Interviewer: The target is a viral A-type inclusion protein from Hymenobacteraceae, possibly just one domain of it: MVGLCACLGCDRGNTVKVEKAPEKTRIDLLKDEVMAKHDSAMAKYGELYIERKRLSQQADSVPESNAALKEKYGESILALIKADDAMMQWMRSYQAPDSLSEDAALQYLQKEKQEIEVIQQQIKTSLAKAKALNLPKK

The starting binder is an antibody Fv: VH: QVQLVQSGAEVKKPGASVKVSCKASGYSFTLFIMHWVRQAPGQGLEWIGKIETEDDETHFNQKFEDRATLTVDRSTSTVYMELSSLRSEDTAVYYCAKTSSVYLKYWGQGTTVTVSS VL: DIQMTQSPSSLSASVGDRVTITCRTSGNIQNFLAWYQQKPGKAPKLLIYNANNLADAVPSRFSGSGSGTDYTLTISSLQPEDFATYYCQHVFVPPLTFGGGTKVEIK

Folding the sequences together gives this model.
């Protein structure tokens, strides 16, 4: 995503900070907030994969007679898949609102911030659920 | 401009603790993740851990998990790394680093910690 | 933990040579790989991110390639300022381990 790449590394964090500037700075601050939430979510992305792999392997060891535990594994794996999909879908659809009017850009960024916050929470919740699930052995 | 300024060199005895500071400026400090990396003399880079400065969530390299502590003072935009029960093999340069996305783009100048009898 | 095997550990080369450094991982890291350059007494400098993207202000003679578990840093025509130690790092899942490093020395 071009907008994501531009925000990703070019001028991040660097430029904004010191003194409060005109209305353009409000848009820039909100862009920074959206990208910070993206960065936090991406930092956990590899864990989604690793936990899904771990749970899939452990589920193979659950006896057929323990349907309840198999179901818990299936639910947790699905939650991880849904979190992965939500994050990827957001990344594909997000575009920096450089060509929008000020009011439209603010409205768009507030919506995207709310959406990425939901995804961030979905990632955290699915990971916490996965990490709580283990084969009985200890 | 993003700047990470670390505290000065430390000399410690085995068994002591050291607390290294990393003061950040030039970005929205509470919204990002700070990493710590060390390098023993003549050796490679070793990842110690990271802290999310918004909510204090941490992850550590297992090697350090029982000895390392990462904390944040939001009022001064400063992250602290404390390493306890020091040994001579903890002699190293300690770096803080801020991500851009998930990659370590901005680095502090390094803090030399020397552990000797 | 994902292990990072970097090779060679050192090499000697002349100005103008093509230099290739490899990094092999013990698990698929899905291109969450960075390359760093470090000169003596300095902090590392990010060269390549996401396996093949050049960081800001890095000369185009540097390039990254690979996927999955095998990654390569290439310097197409070695310059005097390129004598340094190079490190790979994965940023896929903690611990975010580094390769052992490759020291590039002038012949």
């Amino acid at each position: 995503m071009v907008g994501l790449c531009a925000c990703l590394g070019c001028d991040r964090g660097n430029t904004v900070k010191v003194e409060k500037a005109p209305e353009k700075t409000r848009i820039d601050l909100l862009k920074d907030e959206v990208m910070a939430k993206h960065d936090s979510a991406m930092a956990k992305y590899g864990e989604l994969y690793i936990e899904r792999k771990r749970l899939s392997q452990q589920a193979d060891s659950v006896p057929e007679s323990n349907a309840a535990l198999k179901e818990k594994y299936g639910e947790s794996i699905l939650a991880l898949i849904k979190a992965d999909d939500a994050m990827m879908q957001w990344m594909r659809s997000y575009q920096a609102p450089d060509s929008l009017s000020e009011d439209a850009a603010l409205q768009y960024l507030q919506k995207e911030k709310q959406e990425i916050e939901v995804i961030q929470q979905q990632i955290k919740t699915s990971l916490a659920k996965a990490k709580a699930l283990n084969l009985p052995k200890k | 401009q993003v700047q990470l300024v670390q505290s000065g060199a430390e000399v410690k005895k085995p068994g002591a603790s050291v607390k290294v500071s990393c003061k950040a400026s030039g970005y929205s400090f509470t919204l990002f993740i700070m990493h710590w990396v060390r390098q023993a003399p003549g050796q490679g880079l070793e990842w110690i851990g990271k802290i999310e400065t918004e909510d204090d969530e941490t992850h550590f390299n297992q090697k350090f998990e029982d000895r390392a502590t990462l904390t944040v003072d939001r009022s001064t935009s400063t992250v602290y790394m404390e390493l306890s029960s020091l040994r001579s093999e903890d002699t190293a340069v300690y770096y803080c680093a801020k991500t851009s996305s998930v990659y370590l783009k901005y680095w502090g100048q390094g803090t030399t910690v020397t552990v000797s009898s | 933990d994902i292990q990072m095997t970097q090779s060679p550990s050192s090499l000697s080369a002349s100005v103008g040579d093509r230099v290739t450094i490899t990094c092999r991982t013990s698990g698929n890291i899905q291109n969450f790989l960075a390359w760093y350059q470090q000169k003596p007494g300095k902090a590392p400098k990010l060269l390549i991110y996401n396996a093949n993207n050049l960081a800001d202000a890095v000369p185009s003679r540097f390039s990254g390639s690979g996927s999955g578990t095998d990654y390569t840093l290439t310097i197409s025509s070695l310059q005097p300022e390129d004598f340094a130690t190079y490190y790979c790092q994965h940023v896929f899942v903690p611990p975010l381990t580094f390769g052992g490093g490759t020291k590039v020395e002038i012949k």

How does it sit?

Designer: It lies along a helical stretch of the target. Binder residues carry HC or LC for heavy or light chain, the others are the target's, and numbering is sequential along each chain. HC Leu31 and HC Phe32 rest on Ala36. HC Glu52 hydrogen-bonds to Ser40, while HC Glu54 and HC Glu57 form salt bridges with Lys37 and Lys44, respectively. HC Val102 and LC Phe32 meet Met42, and LC Phe92 covers Gly46, Tyr49 and Ile50. All structures and outcomes here are computed predictions, untested by experiment.

Interviewer: Each candidate faces the reference, the best design so far. Should HC Y27L with HC S28T be avoided?

Designer: Not necessarily; the pair is predicted to be neutral. In CDR-H1, HC Ser28 only grazes Asp32, whereas threonine hydrogen-bonds to it and touches Leu29. Neither residue at HC 27 makes steady contact. The pose shifts and HC Phe32 leaves Ala36, perhaps cancelling the gain.

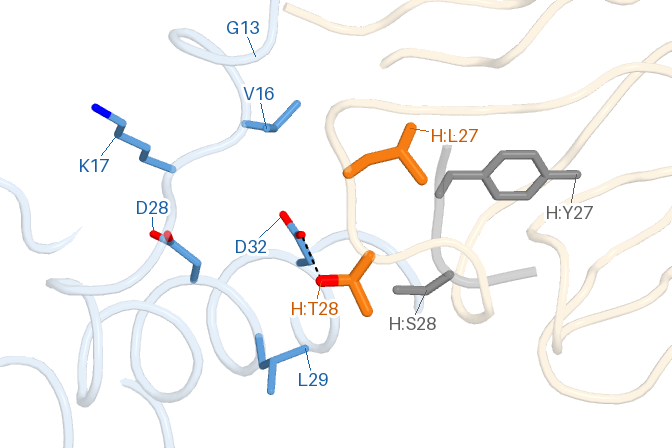
HC S28T and HC Y27L, old side chains gray and new ones orange, with target Gly13, Val16, Lys17, Asp28, Leu29 and Asp32 in blue. The close-ups each come from a single predicted structure, whose polar contacts are dashed; some don't hold up in repeat predictions, and the text doesn't count them.

Interviewer: If LC Q30E and LC L96W were made, would binding suffer?

Designer: Yes, predicted binding suffers. LC 30 loses its faint contact with Tyr45 and Tyr49, although the tryptophan reaches Ala43 and the shifted pose lets HC Thr99 hydrogen-bond to Asp39. These contacts don't readily explain the decline.

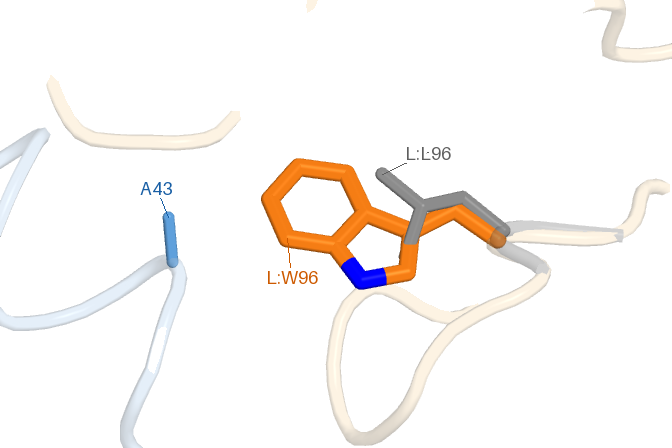
LC L96W near target Ala43, with the old binder laid onto the new pose.

Interviewer: Does HC Y27H with HC Y106W strengthen the hold?

Designer: No, modelled binding stays roughly where it was. Neither position steadily touches the target, before or after. As the binder shifts, HC Glu54 gains a hydrogen bond to Gln120, while CDR-H1 loses packing against Glu33 and Ala36.

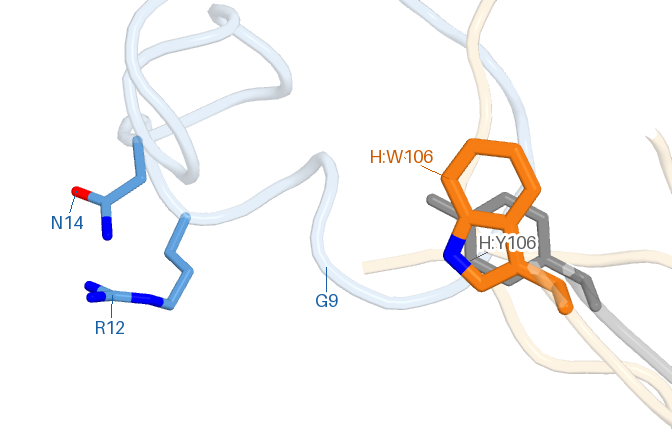
HC Y106W with target Gly9, Arg12 and Asn14.

Interviewer: Should the mutation LC F92K be avoided?

Designer: Yes, predicted binding drops sharply. This CDR-L3 phenylalanine lies against Gly46, Tyr49 and Ile50, with a backbone hydrogen bond to Gly46. The lysine candidate cannot be placed reliably, plausibly because a flexible, charged side chain suits that nonpolar patch poorly.

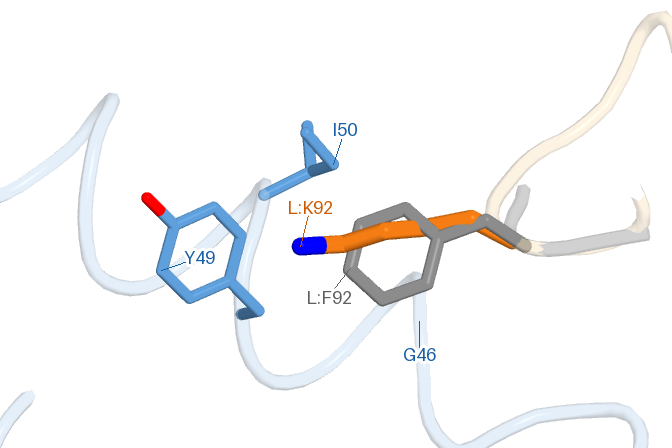
LC F92K laid onto the earlier design's pose, with target Gly46, Tyr49 and Ile50.

Interviewer: Would binding suffer with HC F32S?

Designer: No, it is expected to hold steady. Serine gives up the ring's contact with Ala36 and the pose adjusts, suggesting that this contact contributes little.

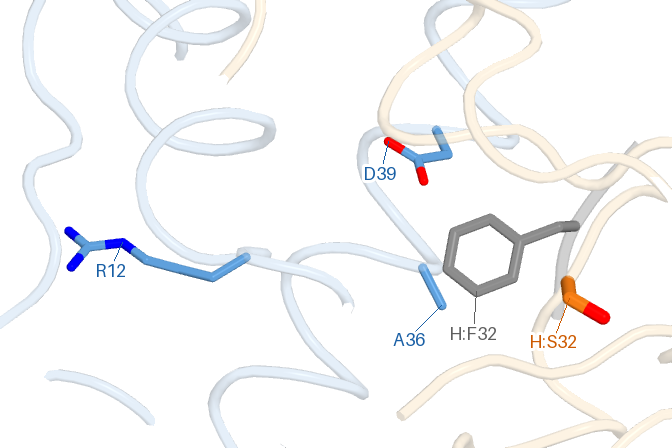
HC F32S with target Arg12, Ala36 and Asp39.

Interviewer: Does LC D56Y tighten the grip?

Designer: No, computed binding is about the same. The pose moves, but this CDR-L2 position has no lasting target contact as either aspartate or tyrosine.

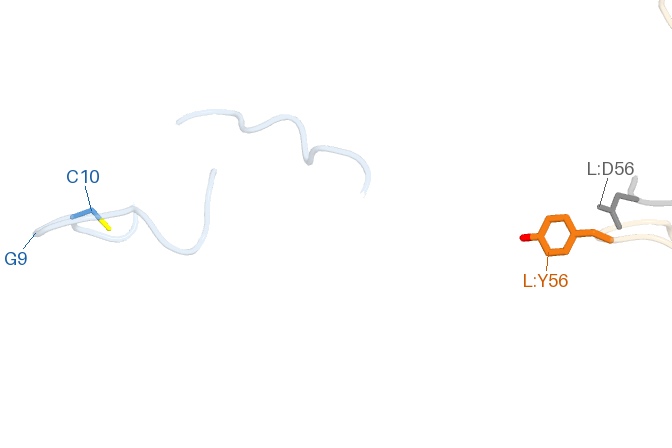
LC D56Y with target Gly9 and Cys10.

Interviewer: Is HC Y27S with HC E52L a pair to avoid?

Designer: Yes, predicted binding falls steeply, and no reliable pose emerges. Leucine cannot reproduce HC Glu52's hydrogen bond to Ser40. That may be the cause, since HC Tyr27 has no steady contact to lose, but the mutations aren't separated.

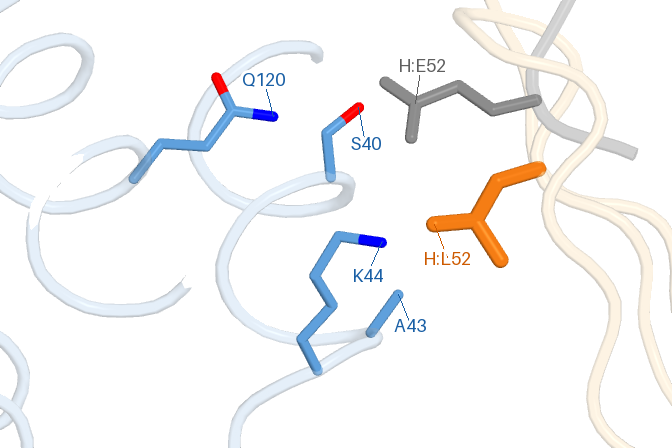
HC E52L with target Ser40, Ala43, Lys44 and Gln120.

Interviewer: If HC L31I were made, would binding suffer?

Designer: No, predicted binding actually improves, and this becomes the reference. Leucine rests on Glu33 and Ala36, while isoleucine only brushes Ala36 and Ser40. The binder resettles: HC Phe29 meets Glu33, and HC Glu54 hydrogen-bonds to Ser40 and Gln120, although HC Phe32 leaves Ala36 and LC Phe92 loses its backbone bond. Branching nearer the backbone may favor a better overall seating.

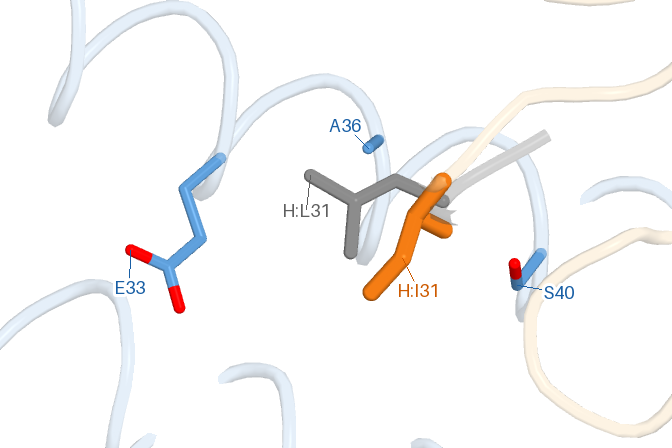
HC L31I with target Glu33, Ala36 and Ser40.

Interviewer: Does HC E52D with LC F92M strengthen the hold?

Designer: No, modelled binding weakens. In this reference, HC Glu52 in CDR-H2 forms a salt bridge with Lys44; the shorter aspartate hydrogen-bonds to Ser40 instead. Methionine still touches Gly46 and Tyr49, but lacks a flat ring. Either change could be responsible.

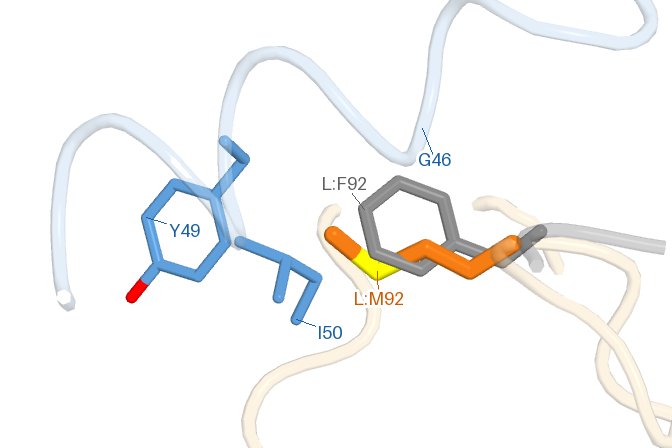
LC F92M with target Gly46, Tyr49 and Ile50.

Interviewer: Should HC S101Y be avoided?

Designer: Not necessarily; the prediction is neutral. This CDR-H3 position keeps its backbone hydrogen bond to Asp39, the ring adds contact with His38, and LC Phe92 picks up Tyr45. That extra packing is apparently too little to matter, so serine stays.

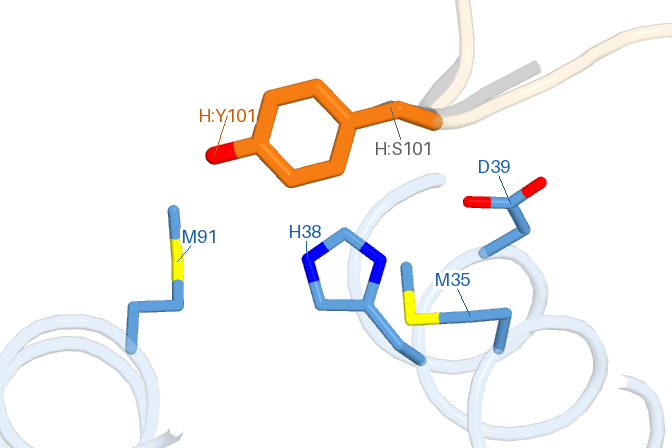
HC S101Y with target Met35, His38, Asp39 and Met91.

Interviewer: Would binding suffer with HC E54D and HC V102F?

Designer: Yes, it is predicted to suffer badly, leaving no trustworthy pose. HC Glu54 reaches Lys37, Ser40 and Gln120, and HC Val102 sits against Met42. Aspartate may be too short, phenylalanine too bulky, or both.

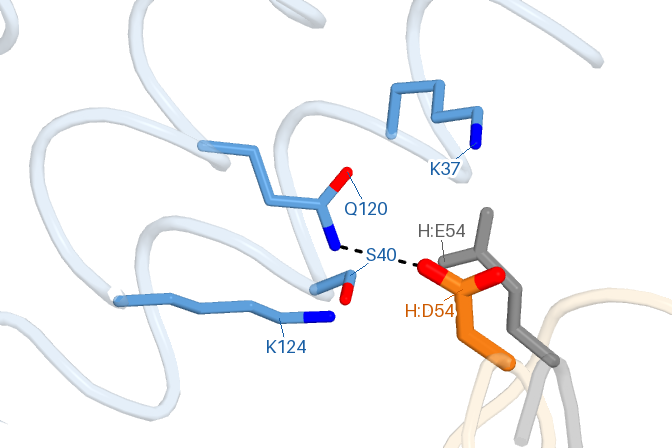
HC E54D with target Lys37, Ser40, Gln120 and Lys124.

Interviewer: Do HC S28N and HC D55S strengthen binding?

Designer: No, computed binding gets weaker. HC 28 loses its glancing contacts with Lys24, Leu29 and Asp32, and HC 55 its salt bridge with Lys124. The pose shifts, taking HC Phe29 off Glu33 and breaking HC Glu54's hydrogen bonds. The thinner polar network may account for it.

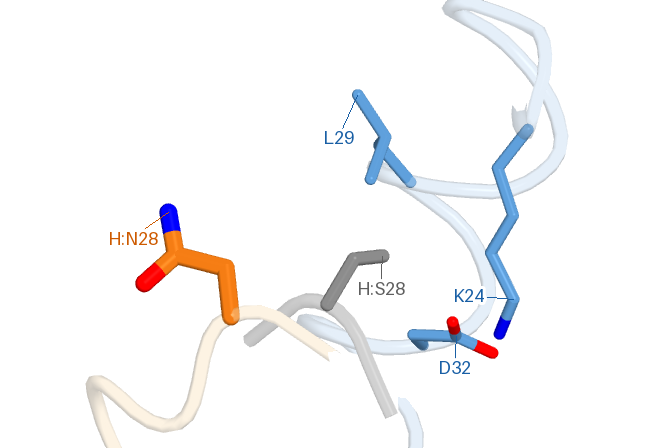
HC S28N with target Lys24, Leu29 and Asp32.

Interviewer: Should HC S100E with HC S101W be avoided?

Designer: No, the pair boosts predicted binding, and both join HC L31I in the reference. HC 100 goes from skimming Asp39 to leaning on Met35. Tryptophan keeps the backbone bond to Asp39 and spreads across Met35, His38, Trp90 and Tyr94, while LC Phe92 gains Tyr45. The double ring plausibly fills this largely aromatic patch better than tyrosine does, though the glutamate may share the credit.

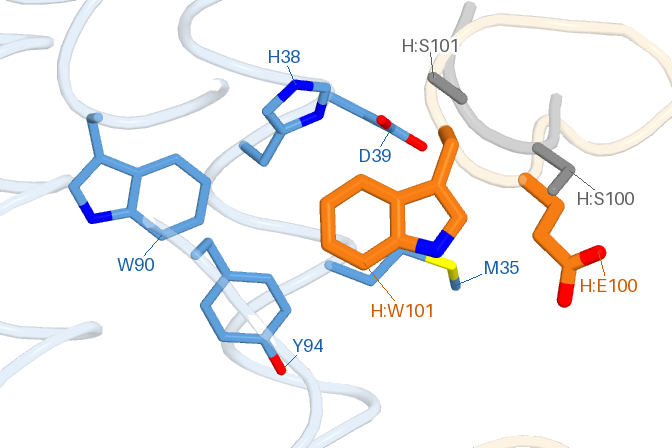
HC S101W and HC S100E with target Met35, His38, Asp39, Trp90 and Tyr94.

Interviewer: If HC W101Q and LC Q30W were made, would binding suffer?

Designer: Yes, it is expected to weaken. Glutamine at HC 101 retains the backbone bond but none of the ring's packing, and HC Glu100 leaves Met35. LC Trp30 settles on Tyr49, HC Asp55 pairs with Lys124, and HC Val102 adds Asp39 and Ala43. Those gains seem unable to replace the lost aromatic contacts.

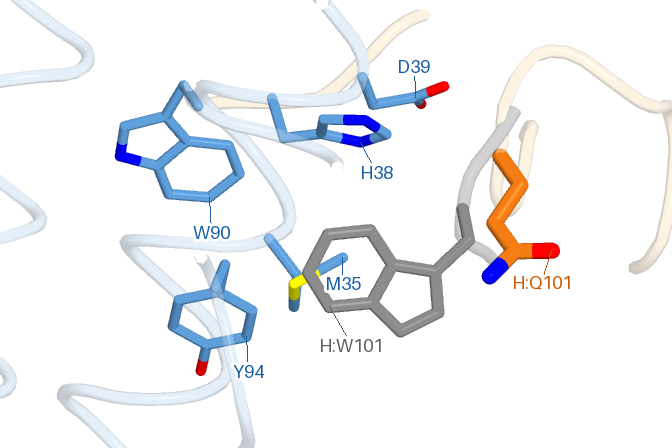
HC W101Q with target Met35, His38, Asp39, Trp90 and Tyr94.

Interviewer: Does HC Y27L with HC D55R improve the hold?

Designer: No, predicted binding stays about level. HC Tyr27 now touches Met35, which leucine doesn't, and arginine puts a positive charge near Lys124, which aspartate only grazes. In the shifted pose, HC Glu52 loses its salt bridge. New packing of HC Ser28 on Leu29 and HC Val102 on Asp39 may compensate.

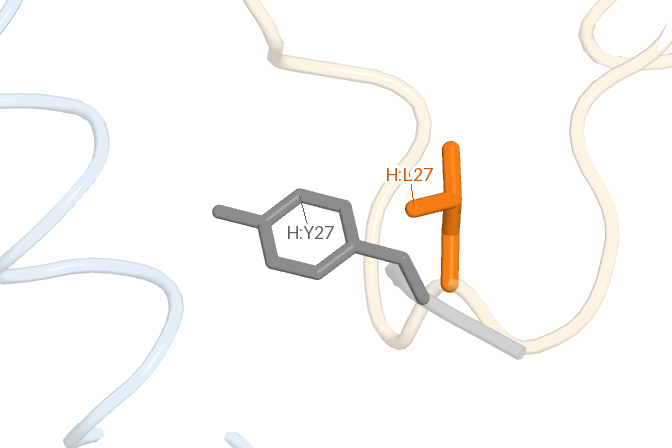
HC Y27L, with the old binder laid onto the new pose and no target residue close enough to draw.

Interviewer: Should HC S28G with HC F29T be avoided?

Designer: No, modelled binding improves, and both are carried forward. Where serine brushes Leu29, glycine makes a backbone hydrogen bond to Asp32. Threonine also rests on Asp32, replacing a phenylalanine with no steady contact by now. HC Glu52 loses its bridge to Lys44. Smaller residues, with glycine's flexibility, may let the loop approach the helix more closely.

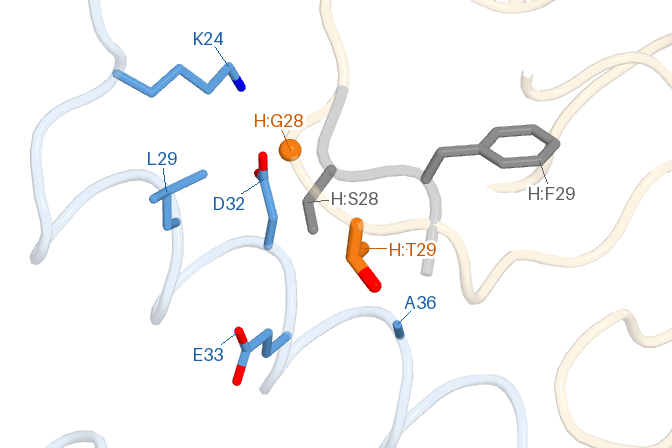
HC F29T and HC S28G with target Lys24, Leu29, Asp32, Glu33 and Ala36.

Interviewer: Would binding suffer with HC G26F and LC F92Y?

Designer: Yes, predicted binding declines. HC Gly26's backbone hydrogen bond to Lys24 gives way to faint contacts with Ala21 and Lys24, and the shifted pose breaks HC Gly28's bond to Asp32. LC Tyr92 keeps Tyr45 and Gly46 but loses Tyr49. Either the bulk in CDR-H1 or the added hydroxyl could be the cause.

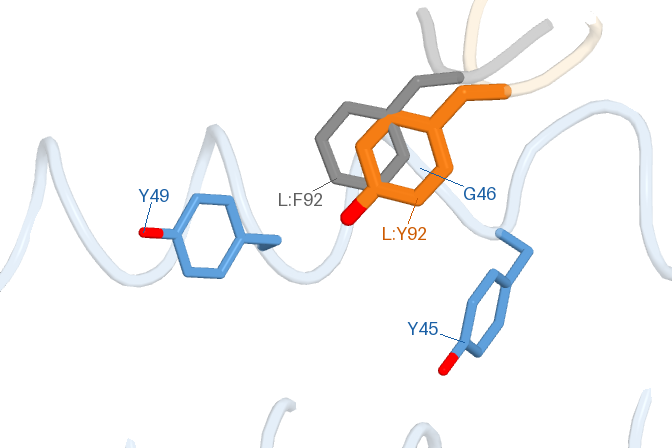
LC F92Y with target Tyr45, Gly46 and Tyr49.

Interviewer: Which design comes out best overall?

Designer: The one combining HC L31I, HC S100E, HC S101W, HC S28G and HC F29T: VH: QVQLVQSGAEVKKPGASVKVSCKASGYGTTIFIMHWVRQAPGQGLEWIGKIETEDDETHFNQKFEDRATLTVDRSTSTVYMELSSLRSEDTAVYYCAKTEWVYLKYWGQGTTVTVSS VL: DIQMTQSPSSLSASVGDRVTITCRTSGNIQNFLAWYQQKPGKAPKLLIYNANNLADAVPSRFSGSGSGTDYTLTISSLQPEDFATYYCQHVFVPPLTFGGGTKVEIK

It is predicted to bind far better than the start, with a confidently modelled interface.

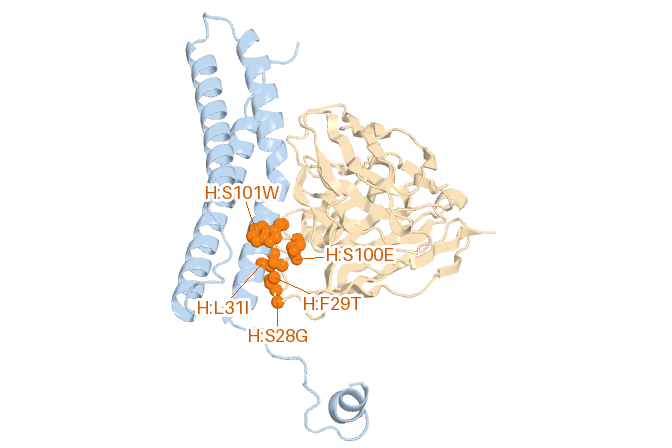
The final complex, target pale blue and binder pale orange, with side chains that differ from the start as orange spheres.

Interviewer: What does this target want from a binder?

Designer: The predictions favor two aromatic anchors: tryptophan at HC 101 against Met35, His38, Trp90 and Tyr94, and phenylalanine at LC 92 over Tyr45, Gly46 and Tyr49. Between them, compact HC Val102 and aromatic LC Phe32 cover Met42, while HC Thr99 and the CDR-H3 backbone hydrogen-bond to Asp39.

They also favor glutamates at HC 54 and HC 57 to reach Lys37 and Lys44, and a close-fitting CDR-H1: glycines at HC 26 and HC 28 bonding through their backbones to Lys24 and Asp32, HC Tyr27 and HC Thr29 against Asp32, and isoleucine at HC 31 on Ala36.

They argue most directly against lysine at LC 92. With less certainty, because the mutations come in pairs, they discourage methionine or tyrosine there, shortening or removing the acidic side chains at HC 52 and HC 54, adding bulk at HC 26 or HC 102, and giving up the large ring at HC 101.